The target is the citrate lyase acyl carrier protein from Nitrobacter.

Target sequence: MSSWTLGARKPLQGDGLEIDITIDGGDPLTLDTLEAETLEAGLGKALAGIDNASGRISCVNAATQIIVAVDKVTVASLRYEKAERLRGHLKELLAGKGTEFSDSGAVEDQPHTSVP

Starting minibinder sequence: GKISLTITEKYLNKDGEKTKISILNLEYYDDDKEEYYDHAILIDENGNPKAAEKELKKMKKIILQ

This is the structural model for those sequences.
């Protein structure tokens, strides 16, 4: 039941984006483009049941939830639907299709019910 | 409600090295809402939680219900 925000910003020098992830008001996690790609791919693997680690990011399938950890410290435990949405928004940021996604009205923070 | 705790050990390939990790799964059934709440974190080999403070608060909230 984590809430999160994503923001992308251009660094003052160089190409690419820096992506800030804040989960439940915790310490911000700033990822460069490669790290954000690693997280996006890692979420995809974990959602398919393949636990993975690359660099300092780990994504672990814990049956009903995806654990996202940095240096083996859990920073999020996301139900599959929230993990899919985080992954999708990461893809959009990496593709330049937005600069900010907020969780305050995001579908990921709504109680997920089987909507008829 | 009922609280259920499960510890699972896995091996994780990190940059070509296998690393053992331990997962603590917590499940809570709320009789009033008829809903399961679940949460999962990493723990170290001594059973100590390896999670950011807010994730620990979520877990403690479930355990102490």
């Amino acid at each position: 039941m984590s809430s999160w925000t994503l923001g992308a910003r251009k660094p003052l020098q160089g190409d690419g984006l820096e992506i800030d992830i804040t989960i439940d008001g915790g310490d911000p996690l700033t990822l460069d483009t490669l790290e954000a790609e690693t997280l996006e791919a890692g979420l995809g693997k974990a959602l398919a049941g393949i636990d993975n680690a690359s660099g300092r990011i780990s994504c672990v399938n814990a049956a009903t939830q995806i654990i996202v950890a940095v240096d083996k410290v859990t920073v999020a435990s996301l139900r599959y639907e929230k993990a899919e949405r985080l992954r999708g928004h990461l893809k959009e940021l990496l593709a330049g299709k937005g600069t900010e996604f907020s969780d305050s009205g995001a579908v990921e923070d709504q109680p997920h019910t089987s909507v008829p | 409600g009922k609280i259920s705790l499960t510890i699972t050990e896995k091996y994780l390939n990190k940059d070509g090295e296998k690393t053992k990790i331990s997962i603590l799964n917590l499940e809570y059934y709320d009789d009033d809402k008829e809903e399961y709440y679940d949460h999962a974190i990493l723990i170290d080999e001594n059973g100590n939680p390896k999670a950011a403070e807010k994730e620990l608060k979520k877990m403690k909230k479930i355990i102490l219900q």

None of these binders was made or assayed, so every structure and every effect on binding is a prediction.

The first variant combines Lys10→Arg, Leu12→Gln and Leu42→Met, and is predicted to impair binding severely. In the parent, the starting design, Lys10 on the first strand forms a salt bridge with target Asp51, and Leu12 lies against target Asp51, Asn52 and Ala53. Leu42, on the third strand, rests on target Ile67 and Lys72. The variant has no reliable binding mode, and the harm cannot be assigned to any one mutation.

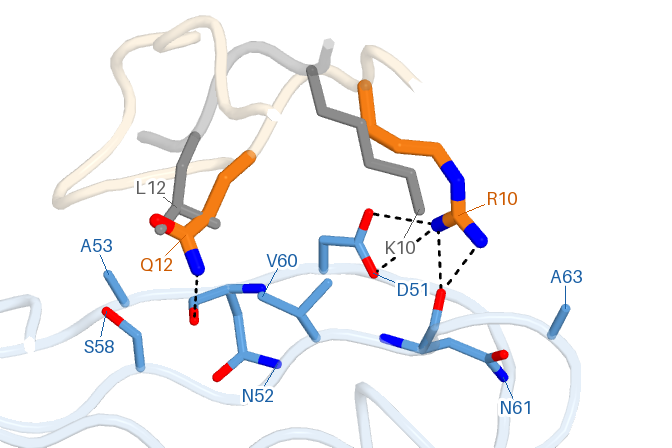
Leu12→Gln and Lys10→Arg near target Asp51, Asn52, Ala53 and Asn61, with old side chains gray, new ones orange and target residues blue. Only one of the repeated predictions is pictured each time, with dashes for its possible hydrogen bonds; the text follows the consensus of the predictions, so the two can differ.

Leu12→Phe, Asp15→Ser and Lys54→Arg together are expected to reduce affinity greatly. The binder's Asp15, in a loop, only grazes target Gly55, whereas Lys54, in the helix, lies along target Ile23, Asp24 and Gly26. A bulky ring may not fit where Leu12 sits, but without a dependable model of the complex this is conjecture. The parent is kept.

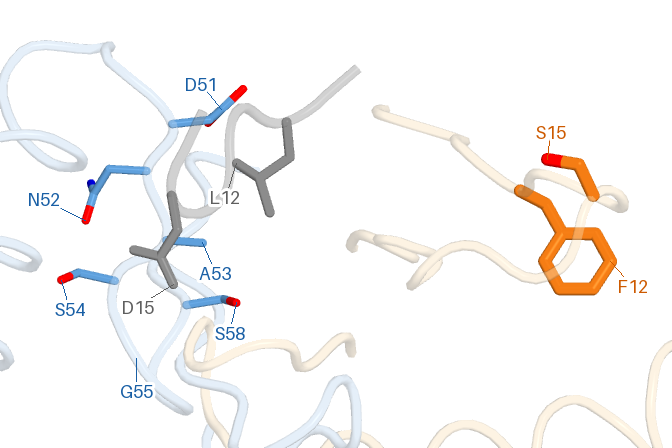
Leu12→Phe and Asp15→Ser near target Asp51 through Gly55, with the variant overlaid on the parent's pose.

On its own, Glu55→Ala is predicted to impair binding sharply. This helix glutamate sits close to the like charge of target Asp24, but it also covers target Thr74, Val75 and Ala76. Alanine removes the charge along with most of the side chain, and the binder no longer docks convincingly. The lost packing probably outweighs any relief from repulsion.

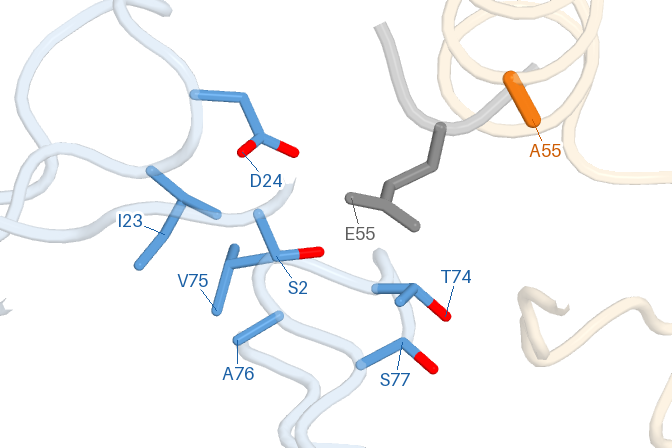
Glu55→Ala beside target Asp24, Thr74, Val75 and Ala76.

A variant carrying Lys14→Gln, Asn25→Gln and Ala40→Gln is expected to reduce affinity. On the first strand, Gln14 adds hydrogen bonds to target Gly55 and Lys72, and on the third, Gln40 adds them to target Thr64 and Ser77. However, Gln25 on the second strand loses asparagine's bond to the backbone of target Ala62, and the binder's Ile23, Asp38 and His39 all lose packing. The longer side chains may gain their new bonds by disturbing the surrounding fit.

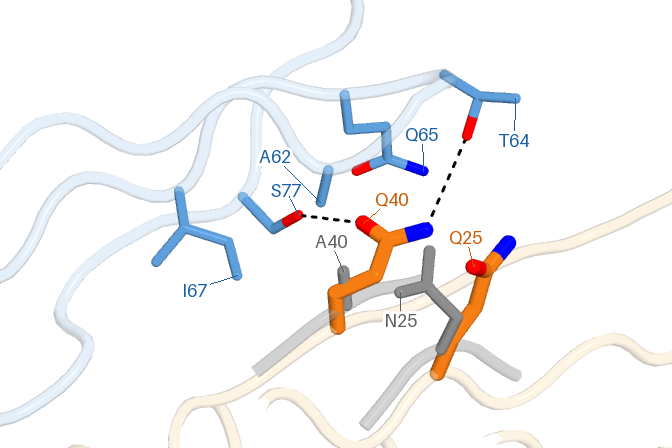
Ala40→Gln and Asn25→Gln with target Ala62, Thr64, Gln65, Ile67 and Ser77.

Combining Asn13→Arg, Ile41→Val and Glu55→Arg is predicted to impair binding badly. In the parent, Asn13 on the first strand hardly reaches target Ala53, and Ile41 on the third leans on target Thr74. Arginine at position 55 might seem a natural partner for target Asp24, yet no credible complex emerges. Its bulk, the shorter valine or the charge added at position 13 could each contribute.

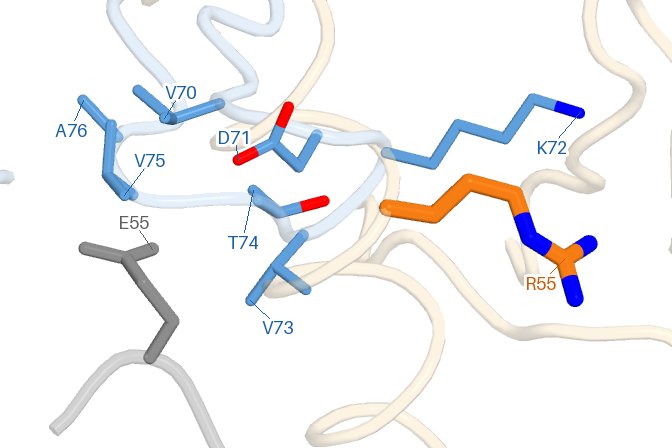
Glu55→Arg near target Thr74, Val75 and Ala76, with the variant overlaid on the parent's pose.

With Asp15→Asn, Ile23→Met and Asp38→Leu, the variant is expected to reduce affinity. Asn15 makes no lasting contact, while Met23 on the second strand keeps target Val60 and Ile67 and also reaches Ala62. On the third strand, Leu38 gives up aspartate's salt bridge to target Arg79 and its side-chain hydrogen bonds to target Thr64 and Gln65. A hydrocarbon side chain seems poorly suited to this polar patch, though the mutation is not isolated here.

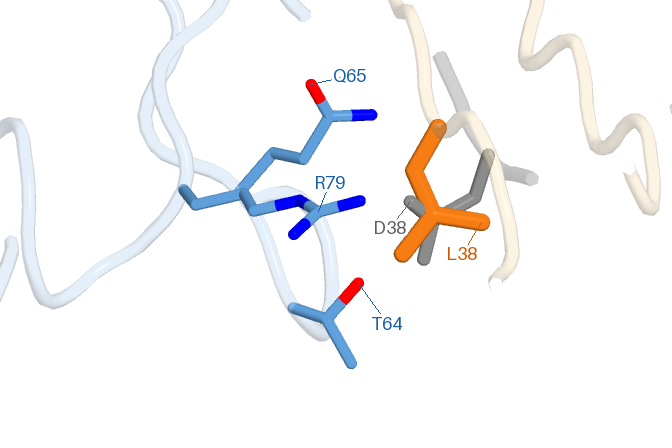
Asp38→Leu beside target Thr64, Gln65 and Arg79.

The single mutation His39→Ile is predicted to improve binding. The third-strand histidine lies against target Ser77, whereas isoleucine only brushes Ser77 and Gln65. The binder's Ala51 gains contact with target Thr74, but its Asp38 loses hydrogen bonds to target Thr64 and Gln65, so the contacts do not account for the gain. One possibility is that the β-branched isoleucine steadies the strand. This variant becomes the parent.

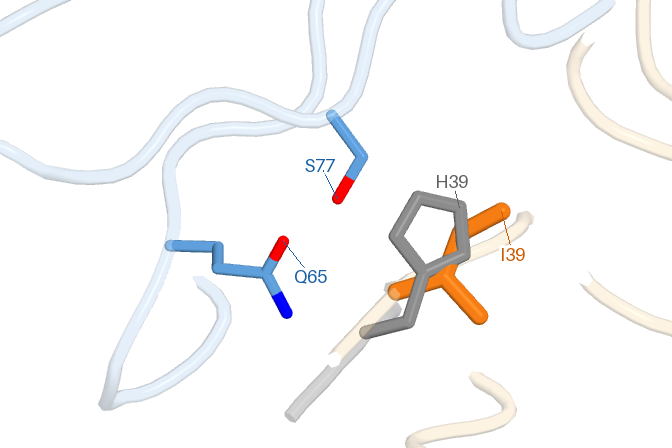
His39→Ile next to target Gln65 and Ser77.

Lys14→Phe, Ile39→Arg and Leu42→Ile are together expected to reduce affinity substantially. Arg39 gains a salt bridge with target Asp24, and Phe14 meets target Lys72 but loses lysine's hydrogen bond to the backbone of target Gly55. Ile42 keeps target Ile67 while losing Lys72, and the binder's Asn25 lets go of target Ala62. The new salt bridge evidently does not make up for the other changes.

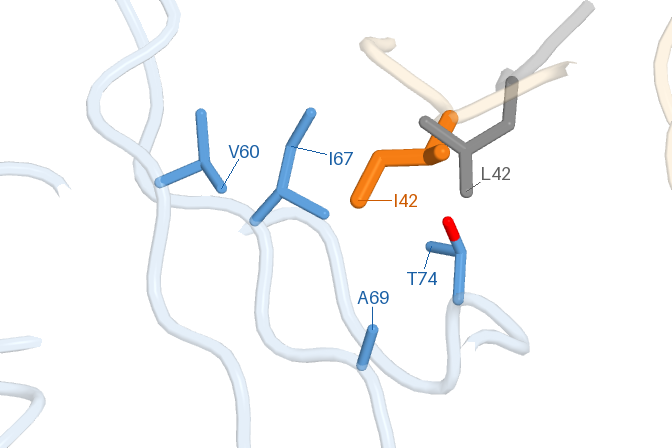
Leu42→Ile near target Val60, Ile67, Ala69 and Thr74, with the parent overlaid on the variant's pose.

Ala52→Ser is predicted to leave binding essentially unchanged. This loop residue pairs with target Thr74 through a hydrogen bond between the two backbones, which serine preserves. The added hydroxyl finds no partner on the target, and the parent retains alanine.

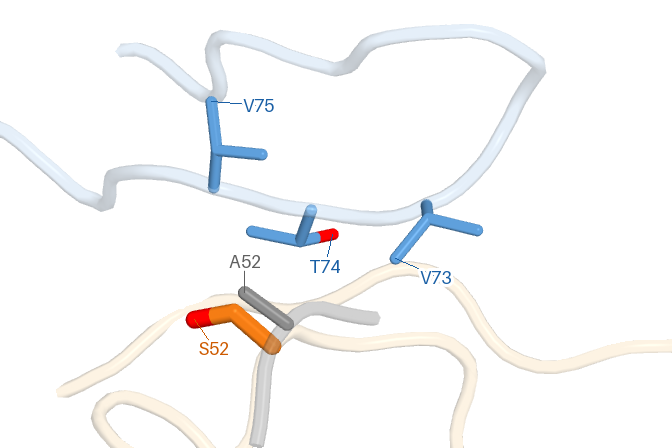
Ala52→Ser alongside target Val73, Thr74 and Val75.

Introduced alone, Leu42→Phe is expected to reduce affinity drastically. The parent's leucine nestles against target Ile67 and Lys72, while its backbone bonds to target Thr74. Phenylalanine is also hydrophobic, but larger and more rigid, and in this sequence it leaves the binder without a trustworthy pose. There are therefore no new contacts to explain the result.

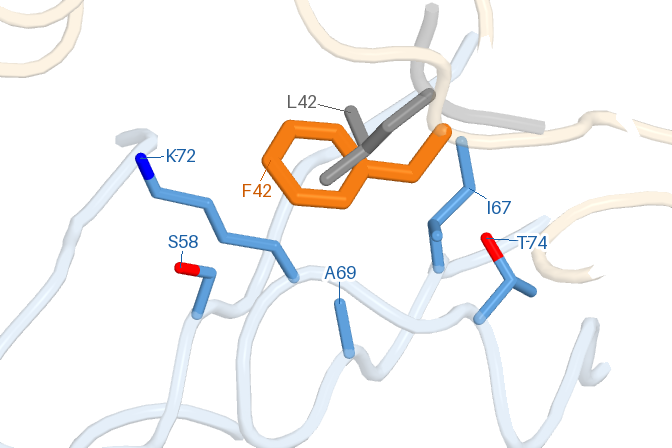
Leu42→Phe among target Ser58, Ile67, Ala69, Lys72 and Thr74.

The set Glu27→Arg, Tyr36→Trp and Lys50→Arg is predicted to impair binding. Position 27, on the second strand, still only skims target Thr64, and Trp36, on the third, keeps the backbone bond to target Arg79. In the loop, Arg50 adds a hydrogen bond to the backbone of target Asp71 and contact with Lys72. Meanwhile, the binder's Asp38 loses its salt bridge to target Arg79 and its Ile23 leaves target Val60, losses that may outweigh those gains.

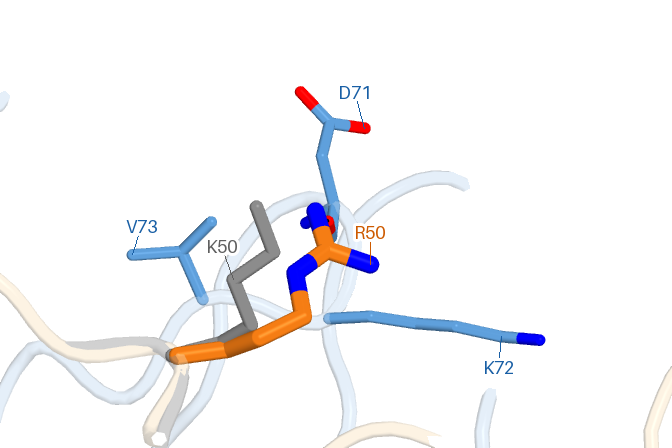
Lys50→Arg near target Asp71, Lys72 and Val73.

Asp38→Leu, now tried by itself, is expected to reduce affinity. Leucine still touches target Gln65 and bonds to it through the backbone, but it cannot pair with the positive charge of target Arg79. The binder's Asn25 also loses its bond to target Ala62. Both variants with Leu38 share these losses, which suggests that the carboxylate helps hold this end of the interface.

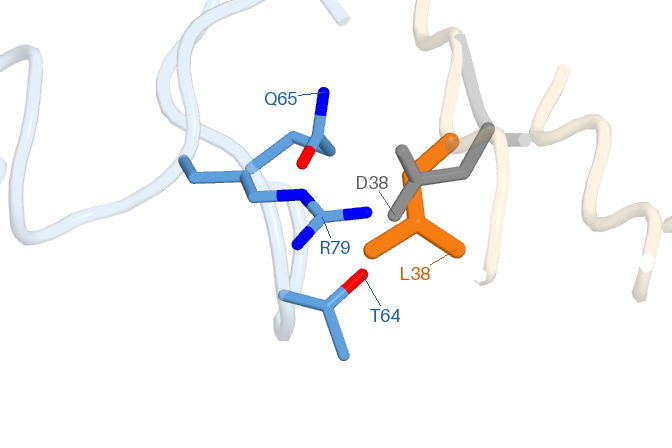
Asp38→Leu with target Thr64, Gln65 and Arg79.

Together, Tyr36→Ser, Lys54→Glu and Lys58→Asn are predicted to impair binding heavily. In the parent's helix, Lys54 touches target Gly26, and Lys58 forms a hydrogen bond to target Ser2 and a salt bridge with Asp24. No well-defined complex remains. Removing positive charge and adding negative charge near target Asp24 is a plausible cause, although shrinking Tyr36 may also matter.

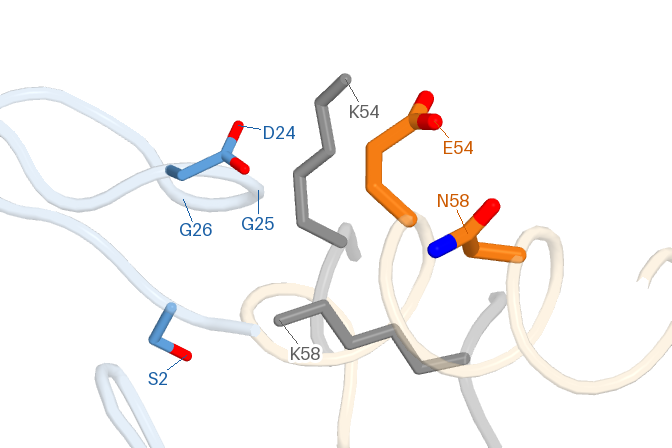
Lys54→Glu and Lys58→Asn near target Ser2, Asp24, Gly25 and Gly26.

The charge reversal Lys10→Glu is expected to reduce affinity steeply. The parent's lysine pairs with target Asp51 and donates a hydrogen bond to the backbone of target Asn61. Glutamate can do neither and would probably repel Asp51, consistent with the variant's failure to settle into a clear pose.

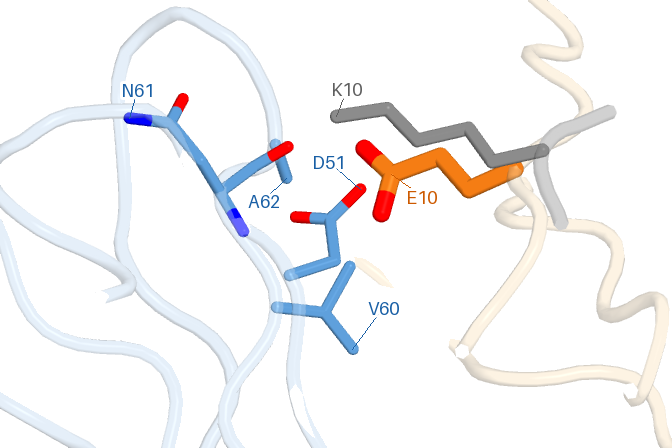
Lys10→Glu near target Asp51 and Asn61, with the variant overlaid on the parent's pose.

Leu12→Asn is predicted to impair binding profoundly. Asparagine has a similar shape to leucine but puts a polar amide where leucine covers target Asp51, Asn52 and Ala53, and the docking becomes uncertain. Taken with the variants containing Gln12 and Phe12, this suggests a need for a medium-sized aliphatic side chain, though only asparagine is tried alone.

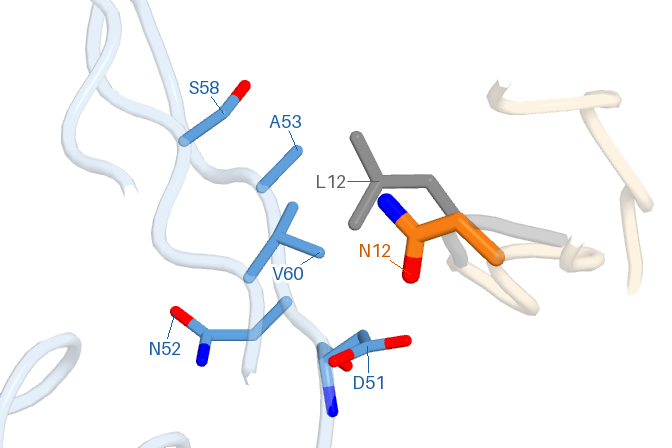
Leu12→Asn against target Asp51, Asn52 and Ala53.

A variant with Leu42→Phe, Glu55→Gln and Lys58→Arg is expected to enhance affinity greatly. Phe42 keeps target Ile67 and Lys72 and extends to Val60 and Ala69, filling a largely hydrophobic patch as the binder's Ile23 withdraws from target Val60. Gln55 retains the packing against target Val75 and Ala76, replaces the like-charge encounter with target Asp24 by a hydrogen bond, and also bonds to the Val75 backbone. Arg58 preserves lysine's links to target Ser2 and Asp24 and adds a hydrogen bond to the backbone of target Ser77.

Since Leu42→Phe alone is strongly unfavorable, the gain belongs to the combination. Perhaps a better-anchored helix lets the ring find its place. All three mutations pass into the new parent.

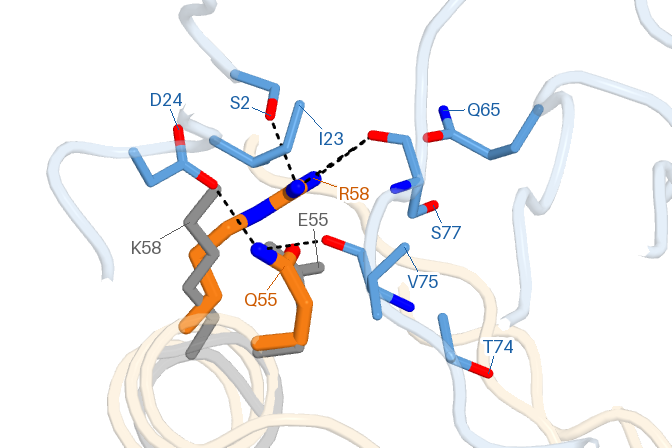
Glu55→Gln and Lys58→Arg with target Ser2, Asp24, Val75 and Ser77.

Enlarging that ring with Phe42→Trp is predicted to impair binding. Tryptophan keeps target Ala69 and Lys72 and reaches Ser58, but it loses Val60 and Ile67, and the binder's Ile41 comes away from target Thr74. The indole appears too large to settle into the hydrophobic patch.

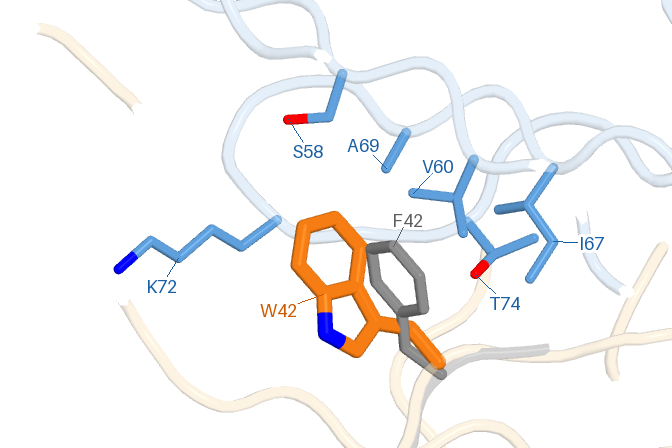
Phe42→Trp among target Ser58, Val60, Ile67, Ala69 and Lys72.

Arg58→Trp is expected to reduce affinity by a wide margin. The salt bridge with target Asp24 and the hydrogen bonds to target Ser2 and Ser77 all disappear, replaced only by contact with target Met1. The binder's Gln55 also loses target Ala76. This site seems to call for a flexible, positively charged hydrogen-bond donor.

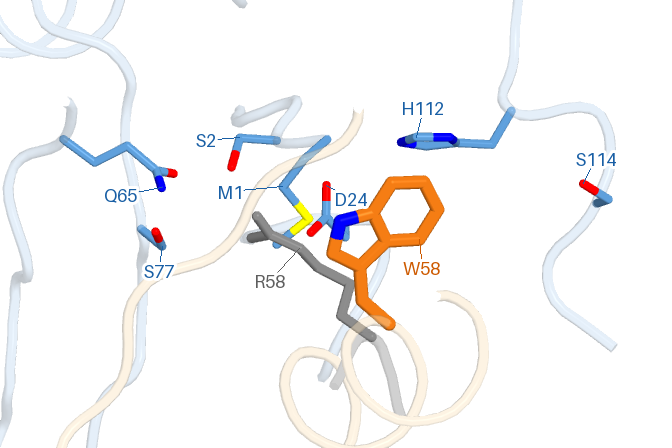
Arg58→Trp near target Met1, Ser2, Asp24 and Ser77.

Ala51→Leu is predicted to impair binding strongly. Either residue at this loop position makes only glancing contact with target Val73 and Thr74. Elsewhere, the binder's Phe42 gains target Ser58 and its Ala40 loses target Gln65, small shifts that do not explain so large an effect. Leucine may strain the loop between the binder's Lys50 and Ala52, whose backbones both bond to target Thr74.

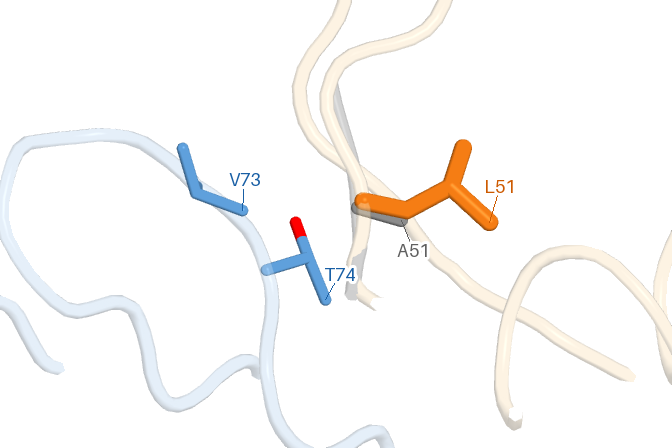
Ala51→Leu beside target Val73 and Thr74.

The best design overall carries His39→Ile, Leu42→Phe, Glu55→Gln and Lys58→Arg. It has a confidently modelled interface and is expected to enhance affinity greatly over the starting design.

Final minibinder sequence: GKISLTITEKYLNKDGEKTKISILNLEYYDDDKEEYYDIAIFIDENGNPKAAEKQLKRMKKIILQ

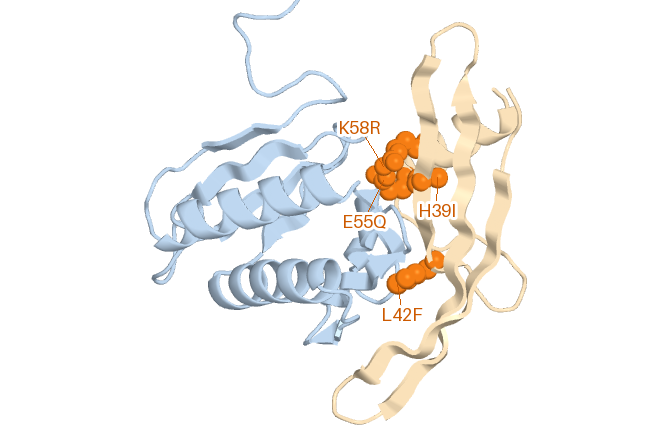
The final complex, with the target pale blue, the binder pale orange and the side chains that differ from the start as orange spheres.

For this target, the predictions favor charged binder residues opposite the target's own charges: Lys10 at Asp51, Asp38 at Arg79 and Arg58 at Asp24. They favor Leu12 over target Asp51 through Ala53, and isoleucines at binder positions 21 and 23 against target Val60 and Ile67, respectively. Phe42 suits the patch formed by target Val60, Ile67 and Ala69 when accompanied by Arg58 and by Gln55, which is neutral, polar and long enough to link target Asp24 and Val75. Isoleucine is preferred at position 39, and the backbones of the binder's third strand and following loop should keep their bonds to target Thr74, Ser77 and Arg79.

The predictions disfavor a negative charge at binder position 10, a polar residue at 12, hydrophobic replacements at 38 or 58, tryptophan at 42, leucine at 51 and alanine at 55. They also caution against adding hydrogen bonds or salt bridges at the expense of the existing fit.